# Mutating a minibinder against a flavodoxin domain protein

The target was the succinyl-CoA synthetase-like flavodoxin domain-containing protein from a candidate division Zixibacteria bacterium.

Target sequence: MGVIGYFEGTDPLVLANLSITGHSTMPLGNGFDNYGKYVGHITRDDNISVVVGYFHKVLPTHEMEMTVKDVLWTCIKLKIPILLICGREHYGRAKELLGDLAENIRLTAPDRTEEAIIDMIGS

Starting minibinder: DDLLDLEAFEKEYGDLGPEALRAARNVYKAMKRGKLSESELVKLISSMSSEVVKAVLELLLRVEHQYKNNKKMRKKIRKLMKKIYNSYQ

Predicted structure:
Amino acid sequence: MGVIGYFEGTDPLVLANLSITGHSTMPLGNGFDNYGKYVGHITRDDNISVVVGYFHKVLPTHEMEMTVKDVLWTCIKLKIPILLICGREHYGRAKELLGDLAENIRLTAPDRTEEAIIDMIGS
Amino acid sequence: DDLLDLEAFEKEYGDLGPEALRAARNVYKAMKRGKLSESELVKLISSMSSEVVKAVLELLLRVEHQYKNNKKMRKKIRKLMKKIYNSYQ
């Protein structure tokens, strides 16, 4: 059973219930905070089966001159499923900002986050 | 003797306010030492706001990760999380 990697802001109630039911979790940093291990430095040894977080947590600030791809490229290289959370009214804008990455990324609403995580790890 | 650096936790989650962080620290220390009974823990949690409960659960998630190579401790932490989660509901 793989590890659920999560960014700051992911609902602790959701994560706690997943842990109670037997899933391991790991805090990840987005490159702009020190929340956990920087997501760009994950390896196969971390055994991460999904990365989850709010879309705005992986969106660089304007002045940083980075893209969402710069933040998430390691997940894509390692073929780790990515789940980004935002309100459904923002899906269109989120897909625009993701560009080609959108085909490798699942979007979900906040109230569907646990269901989506379970779907993506096959439990 | 303390595997979790509480100062690092406070630095990362300092927006929870001093009372919430103090409550999370007290729960962690009591759990580590085995000094809280189930009834005392339930009573403590029932007096907390949802934000304090979430901070406690997030602290326990980080502690569980620190003990990833210790199945006995991970089970103990998950049992505590379950009690807190169910008492909050």

Every structure and outcome here reflects a computed view of the interface, not a laboratory measurement.

## Mutant 1: D15N/E58D/K76R

Relative to the starting design, D15N/E58D/K76R made the predicted interaction stronger. Only position 58, on binder helix 4, was in steady contact with the target. The shorter aspartate kept glutamate's packing against target Pro12 and Tyr35 and its hydrogen bond to Tyr35. Nearby, binder Leu61 reached Pro12, while binder Arg62 lost its hydrogen bond to the Tyr35 backbone.

A shorter acid may have let the helix sit closer, but no mutation was tested separately. All three were kept, making this the reference, the best design so far and the basis for the next mutant.

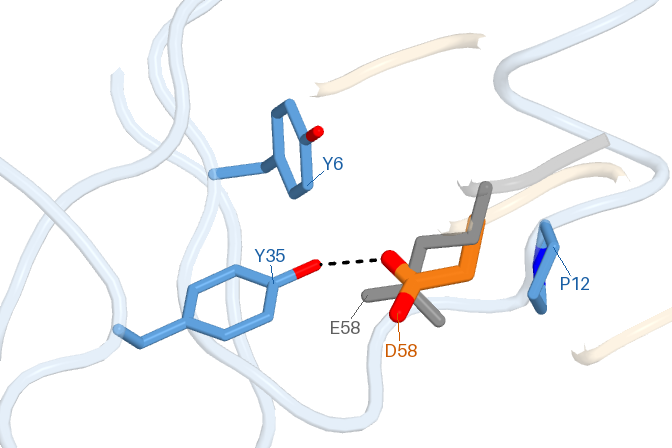
E58D beside target Tyr6, Pro12 and Tyr35, with the old side chain in gray, the new one in orange and target residues in blue. Here and below, any dashes link polar atoms that lie close in one sampled model; the text goes by what most predictions agree on, which may be fewer bonds.

## Mutant 2: L57F

The L57F mutant looked like an improvement in the predictions. On helix 4, leucine had rested against target Leu13 and Ala16. Phenylalanine kept both and added Pro12, suggesting that its broad ring covered this nonpolar patch more fully. Binder Arg62 also regained its bond to the target's Tyr35 backbone while leaving Pro27. This became the reference.

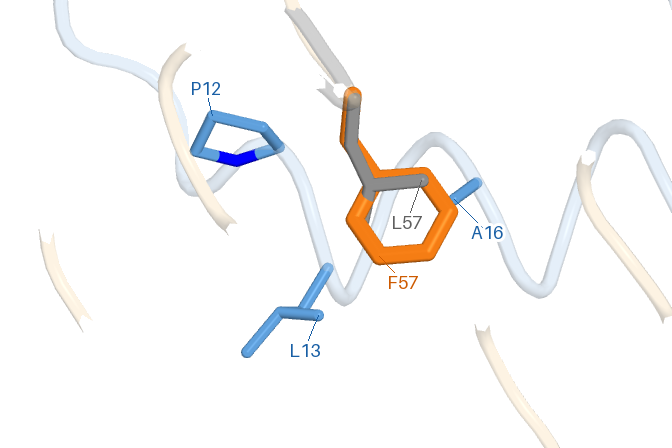
L57F with target Pro12, Leu13 and Ala16.

## Mutant 3: R78K

In the R78K variant, the modelled strength of the interaction was essentially preserved. Arg78, on binder helix 5, had hydrogen-bonded to the target's Ser19 side chain and the backbone of Ser19 and His23. Lysine, another long, positively charged donor, made the same bonds and gave up only the packing against Gly22. With no gain, the reference kept arginine.

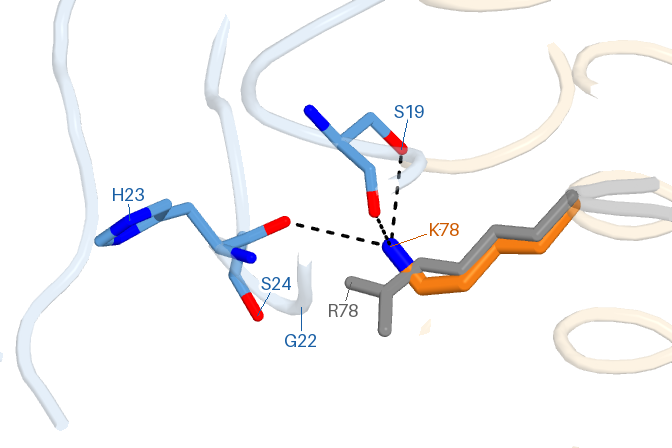
R78K with target Ser19, Gly22, His23 and Ser24.

## Mutant 4: E64S

Carrying E64S, the binder was expected to attach about as firmly as the reference. Shortening this helix 4 residue removed its hydrogen bond to target Ser19. Binder Arg78 also traded bonds to the Ser19 side chain and His23 backbone for packing against target Ser19 and Ile20. The glutamate's bond seemed dispensable, but the mutation was not adopted.

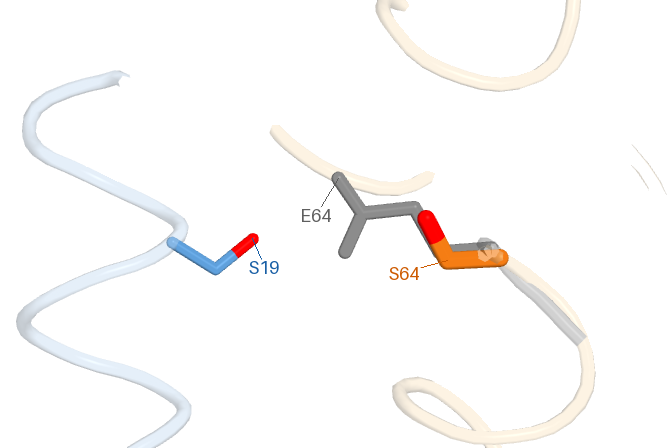
E64S with target Ser19.

## Mutant 5: E12Q/R62Q

Following E12Q/R62Q, the binder was predicted to bind about as strongly as before. Position 12, on helix 1, went from grazing target Tyr35 to grazing both Glu8 and Tyr35. On helix 4, Gln62 lacked arginine's bond to the Tyr35 backbone but lay against target Pro27 and Tyr35, which may have offset the loss. The reference stood.

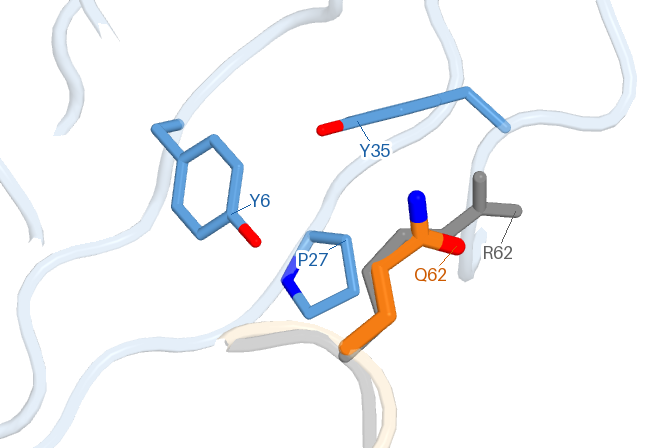
R62Q with target Tyr6, Pro27 and Tyr35.

## Mutant 6: E12Q/S50R

Compared with the reference, E12Q/S50R made the computed interaction neither stronger nor weaker. Binder Gln12 again brushed target Glu8 and Tyr35. On helix 4, Arg50 just reached target Leu13, where serine had made no lasting contact, while binder Tyr88 slipped off Leu13. Such glancing contacts probably buried too little surface to matter, and neither mutation was kept.

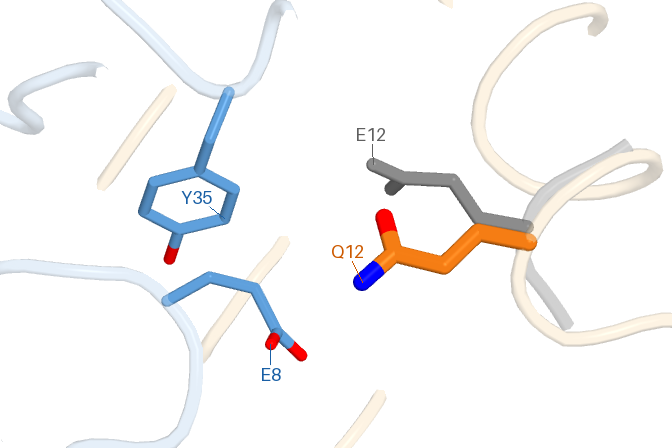
E12Q with target Glu8 and Tyr35.

## Mutant 7: L61M/Y85T

Honestly, the L61M/Y85T mutant looked like a large step backward in the predictions. On helix 4, Leu61 had contacted target Pro12 and Leu15; methionine kept Leu15 and spread to Ala16, Ser19 and Thr25 instead of Pro12. On helix 5, Tyr85 had covered target Leu13, Asn17 and Ile20, whereas threonine only skimmed the last two. Binder Tyr88 also left Leu13, and binder Arg62 lost its backbone bond.

Losing the broad aromatic ring was a plausible cause, though methionine could have contributed. The pair was dropped.

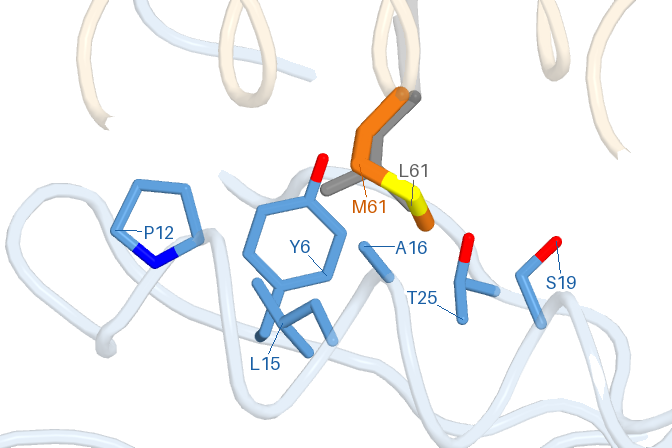
L61M with target Pro12, Leu15, Ala16, Ser19 and Thr25.

## Mutant 8: L61M/M81W

In the L61M/M81W variant, the predicted interaction was greatly weakened. The binder could not be placed reliably, so there were no new contacts to interpret. In the reference, Met81 on helix 5 fitted against target Ala16 and Ile20. Rigid, bulky tryptophan may not have fitted there, but its effect could not be separated from that of L61M. Neither went forward.

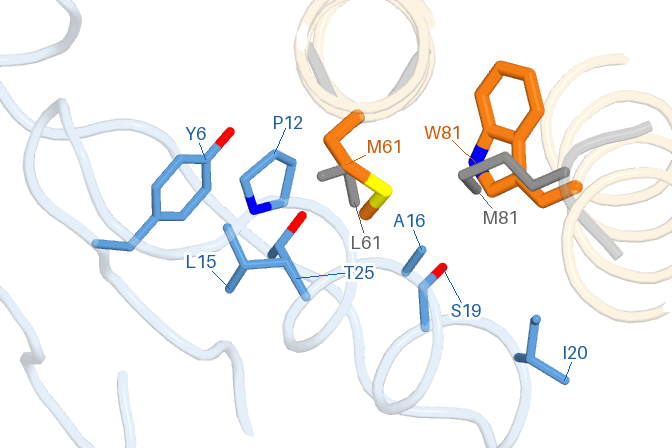
L61M/M81W with target Pro12, Leu15, Ala16 and Ile20.

## Mutant 9: R62Q

With R62Q alone, the binder was expected to attach less firmly. Glutamine still leaned on target Tyr35 but lost the backbone hydrogen bond, this time without the Pro27 contact seen in mutant 5. E12Q may have compensated in that pair, although its faint contacts did not show how. Arg62 stayed.

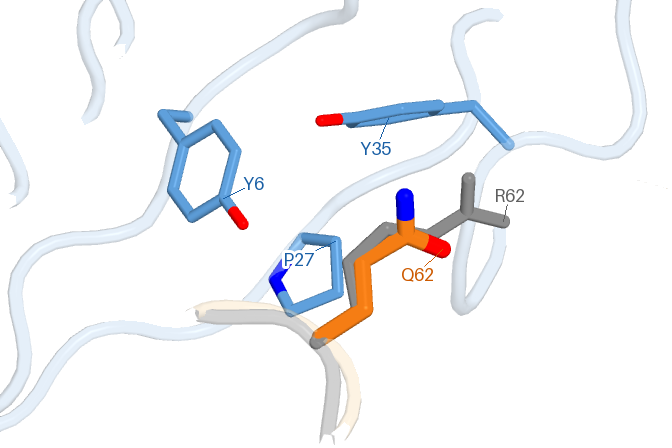
R62Q with target Tyr6, Pro27 and Tyr35.

## Mutant 10: D58W

After D58W, modelled binding was much weaker. Tryptophan stayed against target Pro12, reached Gly9 and hydrogen-bonded to the Thr10 backbone, while binder Arg62 and Arg78 picked up contacts too. However, position 58 lost both its packing and its hydrogen bond with target Tyr35. Both acids had supplied these, suggesting that engaging this tyrosine mattered more than adding bulk. Asp58 was retained.

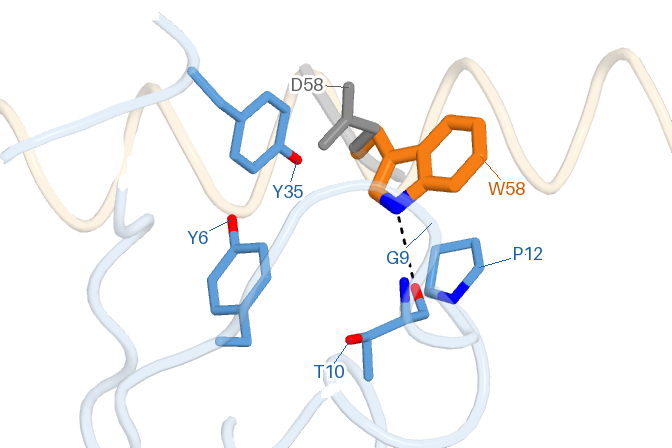
D58W with target Gly9, Thr10, Pro12 and Tyr35.

## Mutant 11: V53A/L61V/R62T

Relative to the reference, V53A/L61V/R62T made the predicted interaction far weaker. All three helix 4 side chains shrank and ceased to contact the target steadily. Position 53 lost its light touch on target Leu13, position 61 left Pro12 and Leu15, and position 62 left Tyr35. The binder also shifted on the target.

Valine and threonine branch near the backbone and suit helices less well, which may have compounded the lost reach. The set was discarded.

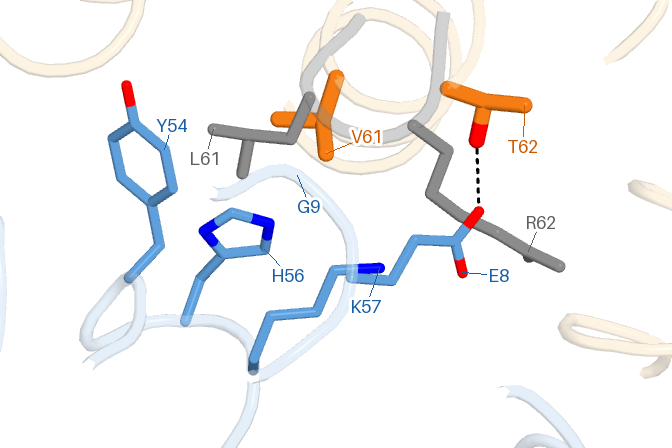
L61V and R62T, with the old binder laid onto the new pose, beside target Glu8, Gly9, Tyr54, His56 and Lys57.

## Mutant 12: L61I/E64M/Y85D

The L61I/E64M/Y85D mutant looked like a major setback in the modelling, and no trustworthy binding arrangement emerged. In the old arrangement, binder Asp85 would have put a charge beside the target's nonpolar Leu13 and Ile20. Met64 would have given up glutamate's bond to target Ser19, and Ile61 would have changed the shape facing Pro12 and Leu15. Any of these might have hurt, and none was kept.

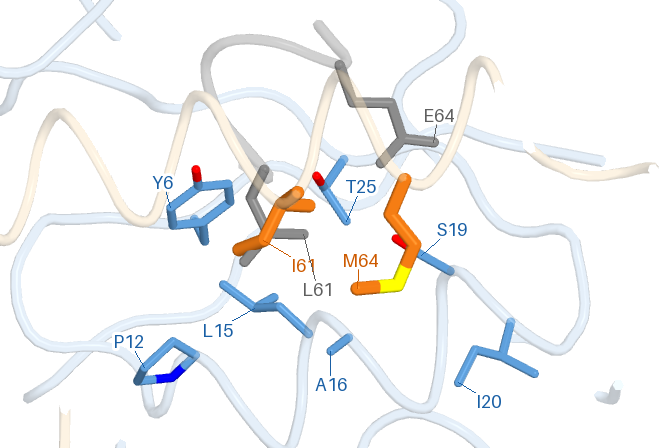
L61I and E64M with target Pro12, Leu15, Ala16 and Ser19.

## Mutant 13: D58F/R78H/M81Q

In the D58F/R78H/M81Q variant, the computed interaction was severely weakened. The binder's placement was again uncertain, leaving only chemical inference. Phe58 could not reproduce the hydrogen bond to target Tyr35, His78 had less reach toward Ser19 and His23, and Gln81 offered a polar amide to nonpolar Ala16 and Ile20. The reference was unchanged.

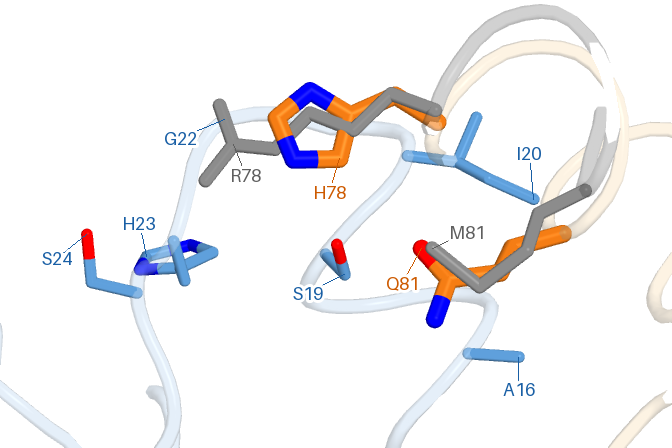
R78H and M81Q, with the variant laid onto the earlier design's pose, beside target Ala16, Ser19, Ile20 and His23.

## Mutant 14: R62E

Carrying R62E, the binder was predicted to hold on far less firmly. Glutamate lost both the packing and the backbone bond with target Tyr35, and merely grazed Tyr6. A carboxylate cannot donate a hydrogen bond to a backbone carbonyl and may be repelled by it, which could explain why it fared worse than neutral glutamine. The mutation was rejected.

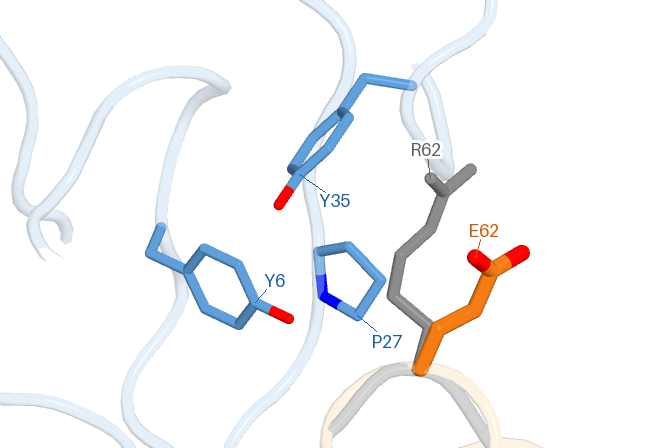
R62E with target Tyr6, Pro27 and Tyr35.

## Mutant 15: F57M/R78Y

Following F57M/R78Y, the binder was expected to bind much more weakly. Met57 still touched target Pro12, Leu13 and Ala16. Tyr78, however, only rested against target Ser19, losing arginine's bonds to Ser19 and His23 and its contact with Gly22. Binder Glu64 lost its bond to Ser19 as well.

The contacts pointed toward the broken polar network, though methionine may also have packed less well than a ring. Both mutations were left behind.

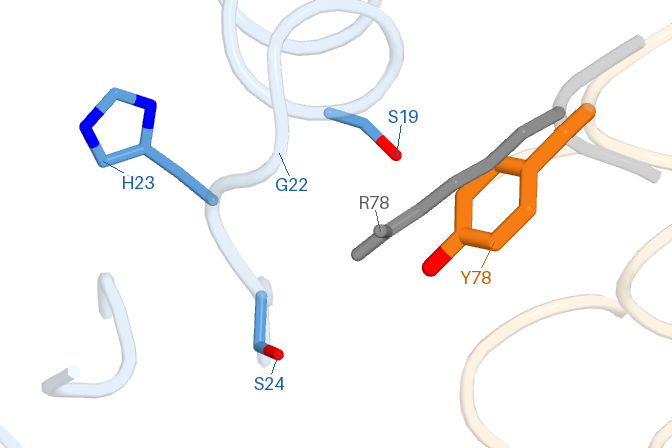
R78Y with target Ser19, Gly22, His23 and Ser24.

## Mutant 16: L61N

Against the reference, L61N left the predicted interaction about equally strong. Asparagine exchanged leucine's packing against target Pro12 for a hydrogen bond to its backbone, and lay against Leu15 and Ala16. Binder Arg62 gained contact with target Pro27 but lost its Tyr35 backbone bond. Asparagine is close to leucine in size, and its new bond may have paid for placing a polar group here. Leu61 remained.

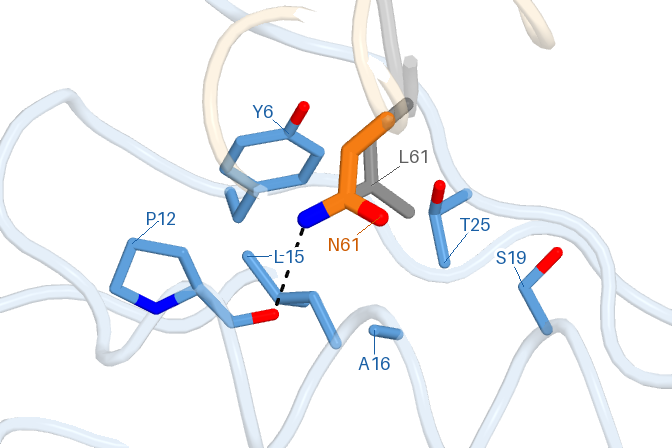
L61N with target Pro12, Leu15 and Ala16.

## Mutant 17: R62F/H65Y/Y88K

Frankly, the prediction for R62F/H65Y/Y88K looked like a big step backward. Binder Phe62 touched target Pro27 but abandoned Tyr35. On helix 4, Tyr65 lay against target Met26 and Pro27 just as histidine had, while on helix 5, Lys88 lost tyrosine's contact with target Leu13. The losses at 62 and 88 seemed the likelier causes, but none of the mutations was isolated, and none was kept.

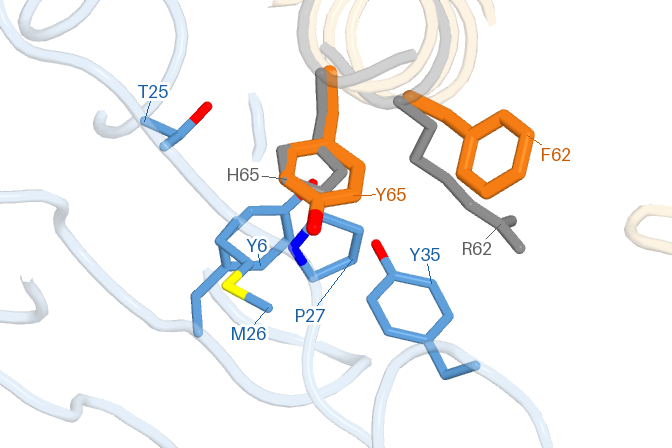
H65Y and R62F with target Met26, Pro27 and Tyr35.

## Mutant 18: L4F/A8R

In the L4F/A8R variant, the modelled interaction was strengthened. Position 4, in a binder loop, made no lasting target contact before or after. On helix 1, Ala8 had made none either, but the long arginine hydrogen-bonded to the backbone of target Asn34. Binder Arg62 also gained packing against target Pro27.

The new bond to the target's loop was the most visible explanation, though Phe4 might have helped indirectly. Both mutations entered the reference.

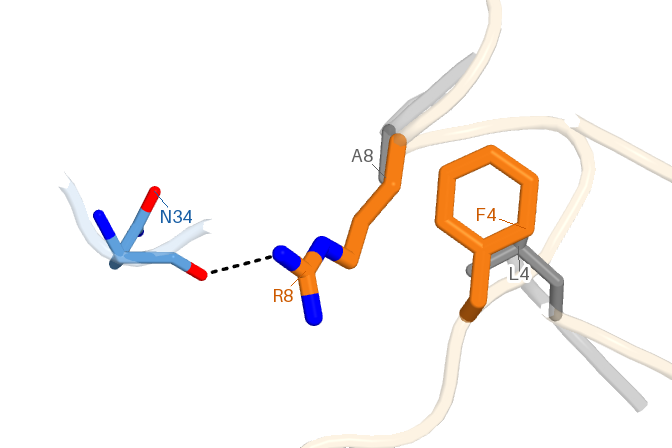
A8R and L4F with target Asn34.

## Mutant 19: Y85N

Carrying Y85N, the binder was expected to attach much less firmly than the new reference. Asparagine hydrogen-bonded to target Asn17 but surrendered the ring's packing across Leu13, Asn17 and Ile20. New contacts from binder Lys54 to target Leu13 and binder Arg78 to target Ser19 did not make up for it. This single mutation suggested that broad coverage mattered more here than a hydrogen bond, and Tyr85 stayed.

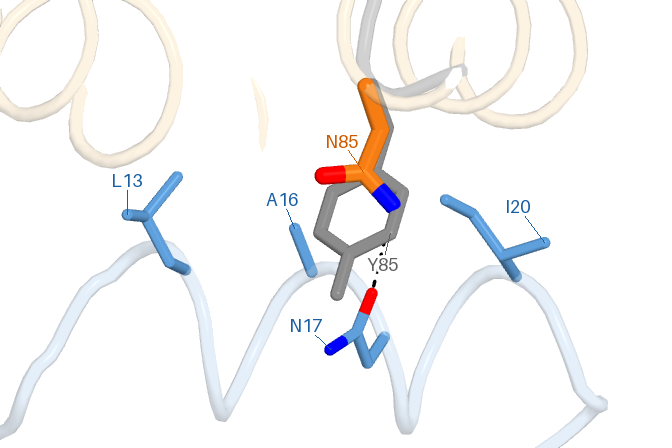
Y85N with target Leu13, Ala16, Asn17 and Ile20.

## The resulting design

The best design overall was mutant 18, which carried L4F/A8R/D15N/L57F/E58D/K76R relative to the start. It was predicted to bind far better than the starting minibinder, and its interface was modelled with confidence.

Final sequence: DDLFDLERFEKEYGNLGPEALRAARNVYKAMKRGKLSESELVKLISSMSSEVVKAVFDLLLRVEHQYKNNKKMRKRIRKLMKKIYNSYQ

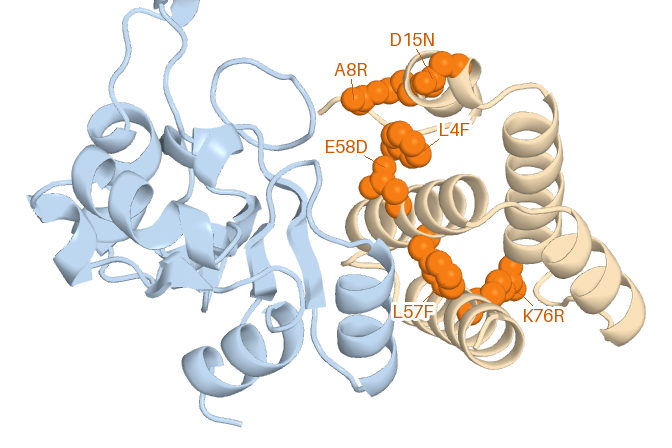
The whole final complex, with the target in pale blue, the binder in pale orange and side chains that differ from the start as orange spheres.

## What this target wants from a binder

The predictions favored broad, mostly nonpolar coverage of the target helix running from Pro12 to Ile20. Binder helix 4 supplied Phe57, which outperformed leucine, along with Lys54 and Leu61. Helix 5 supplied Met81, Lys82, Tyr85 and Tyr88. A large ring looked especially valuable at 85, since every mutant that put a small polar residue there fared far worse. Position 61 accepted either leucine or a hydrogen-bonding asparagine.

Around that patch, the predictions favored polar side chains of suitable reach. Binder position 58 did well with an acid bonded to target Tyr35. Position 62 preferred arginine lying against the same tyrosine, although its backbone bond came and went even among well-ranked designs. Position 78 suited a long, positive donor, arginine or lysine, facing target Ser19 and His23. Binder His65 covered target Met26 and Pro27 and bonded to the Thr25 backbone, while binder Arg8, introduced alongside Phe4, extended the interface to target Asn34. Binder Glu64's hydrogen bond appeared optional.

The clearest things to avoid, according to the single-mutation predictions, were tryptophan at 58, asparagine at 85, and glutamate or, less severely, glutamine at 62. Rings at 78, tryptophan or glutamine at 81, and methionine, valine or isoleucine at 61 appeared only in poorly ranked combinations, so they remained suspects. New contacts did not rescue mutants that gave up the acid's hold on target Tyr35 or the aromatic cover over target Leu13 and Ile20.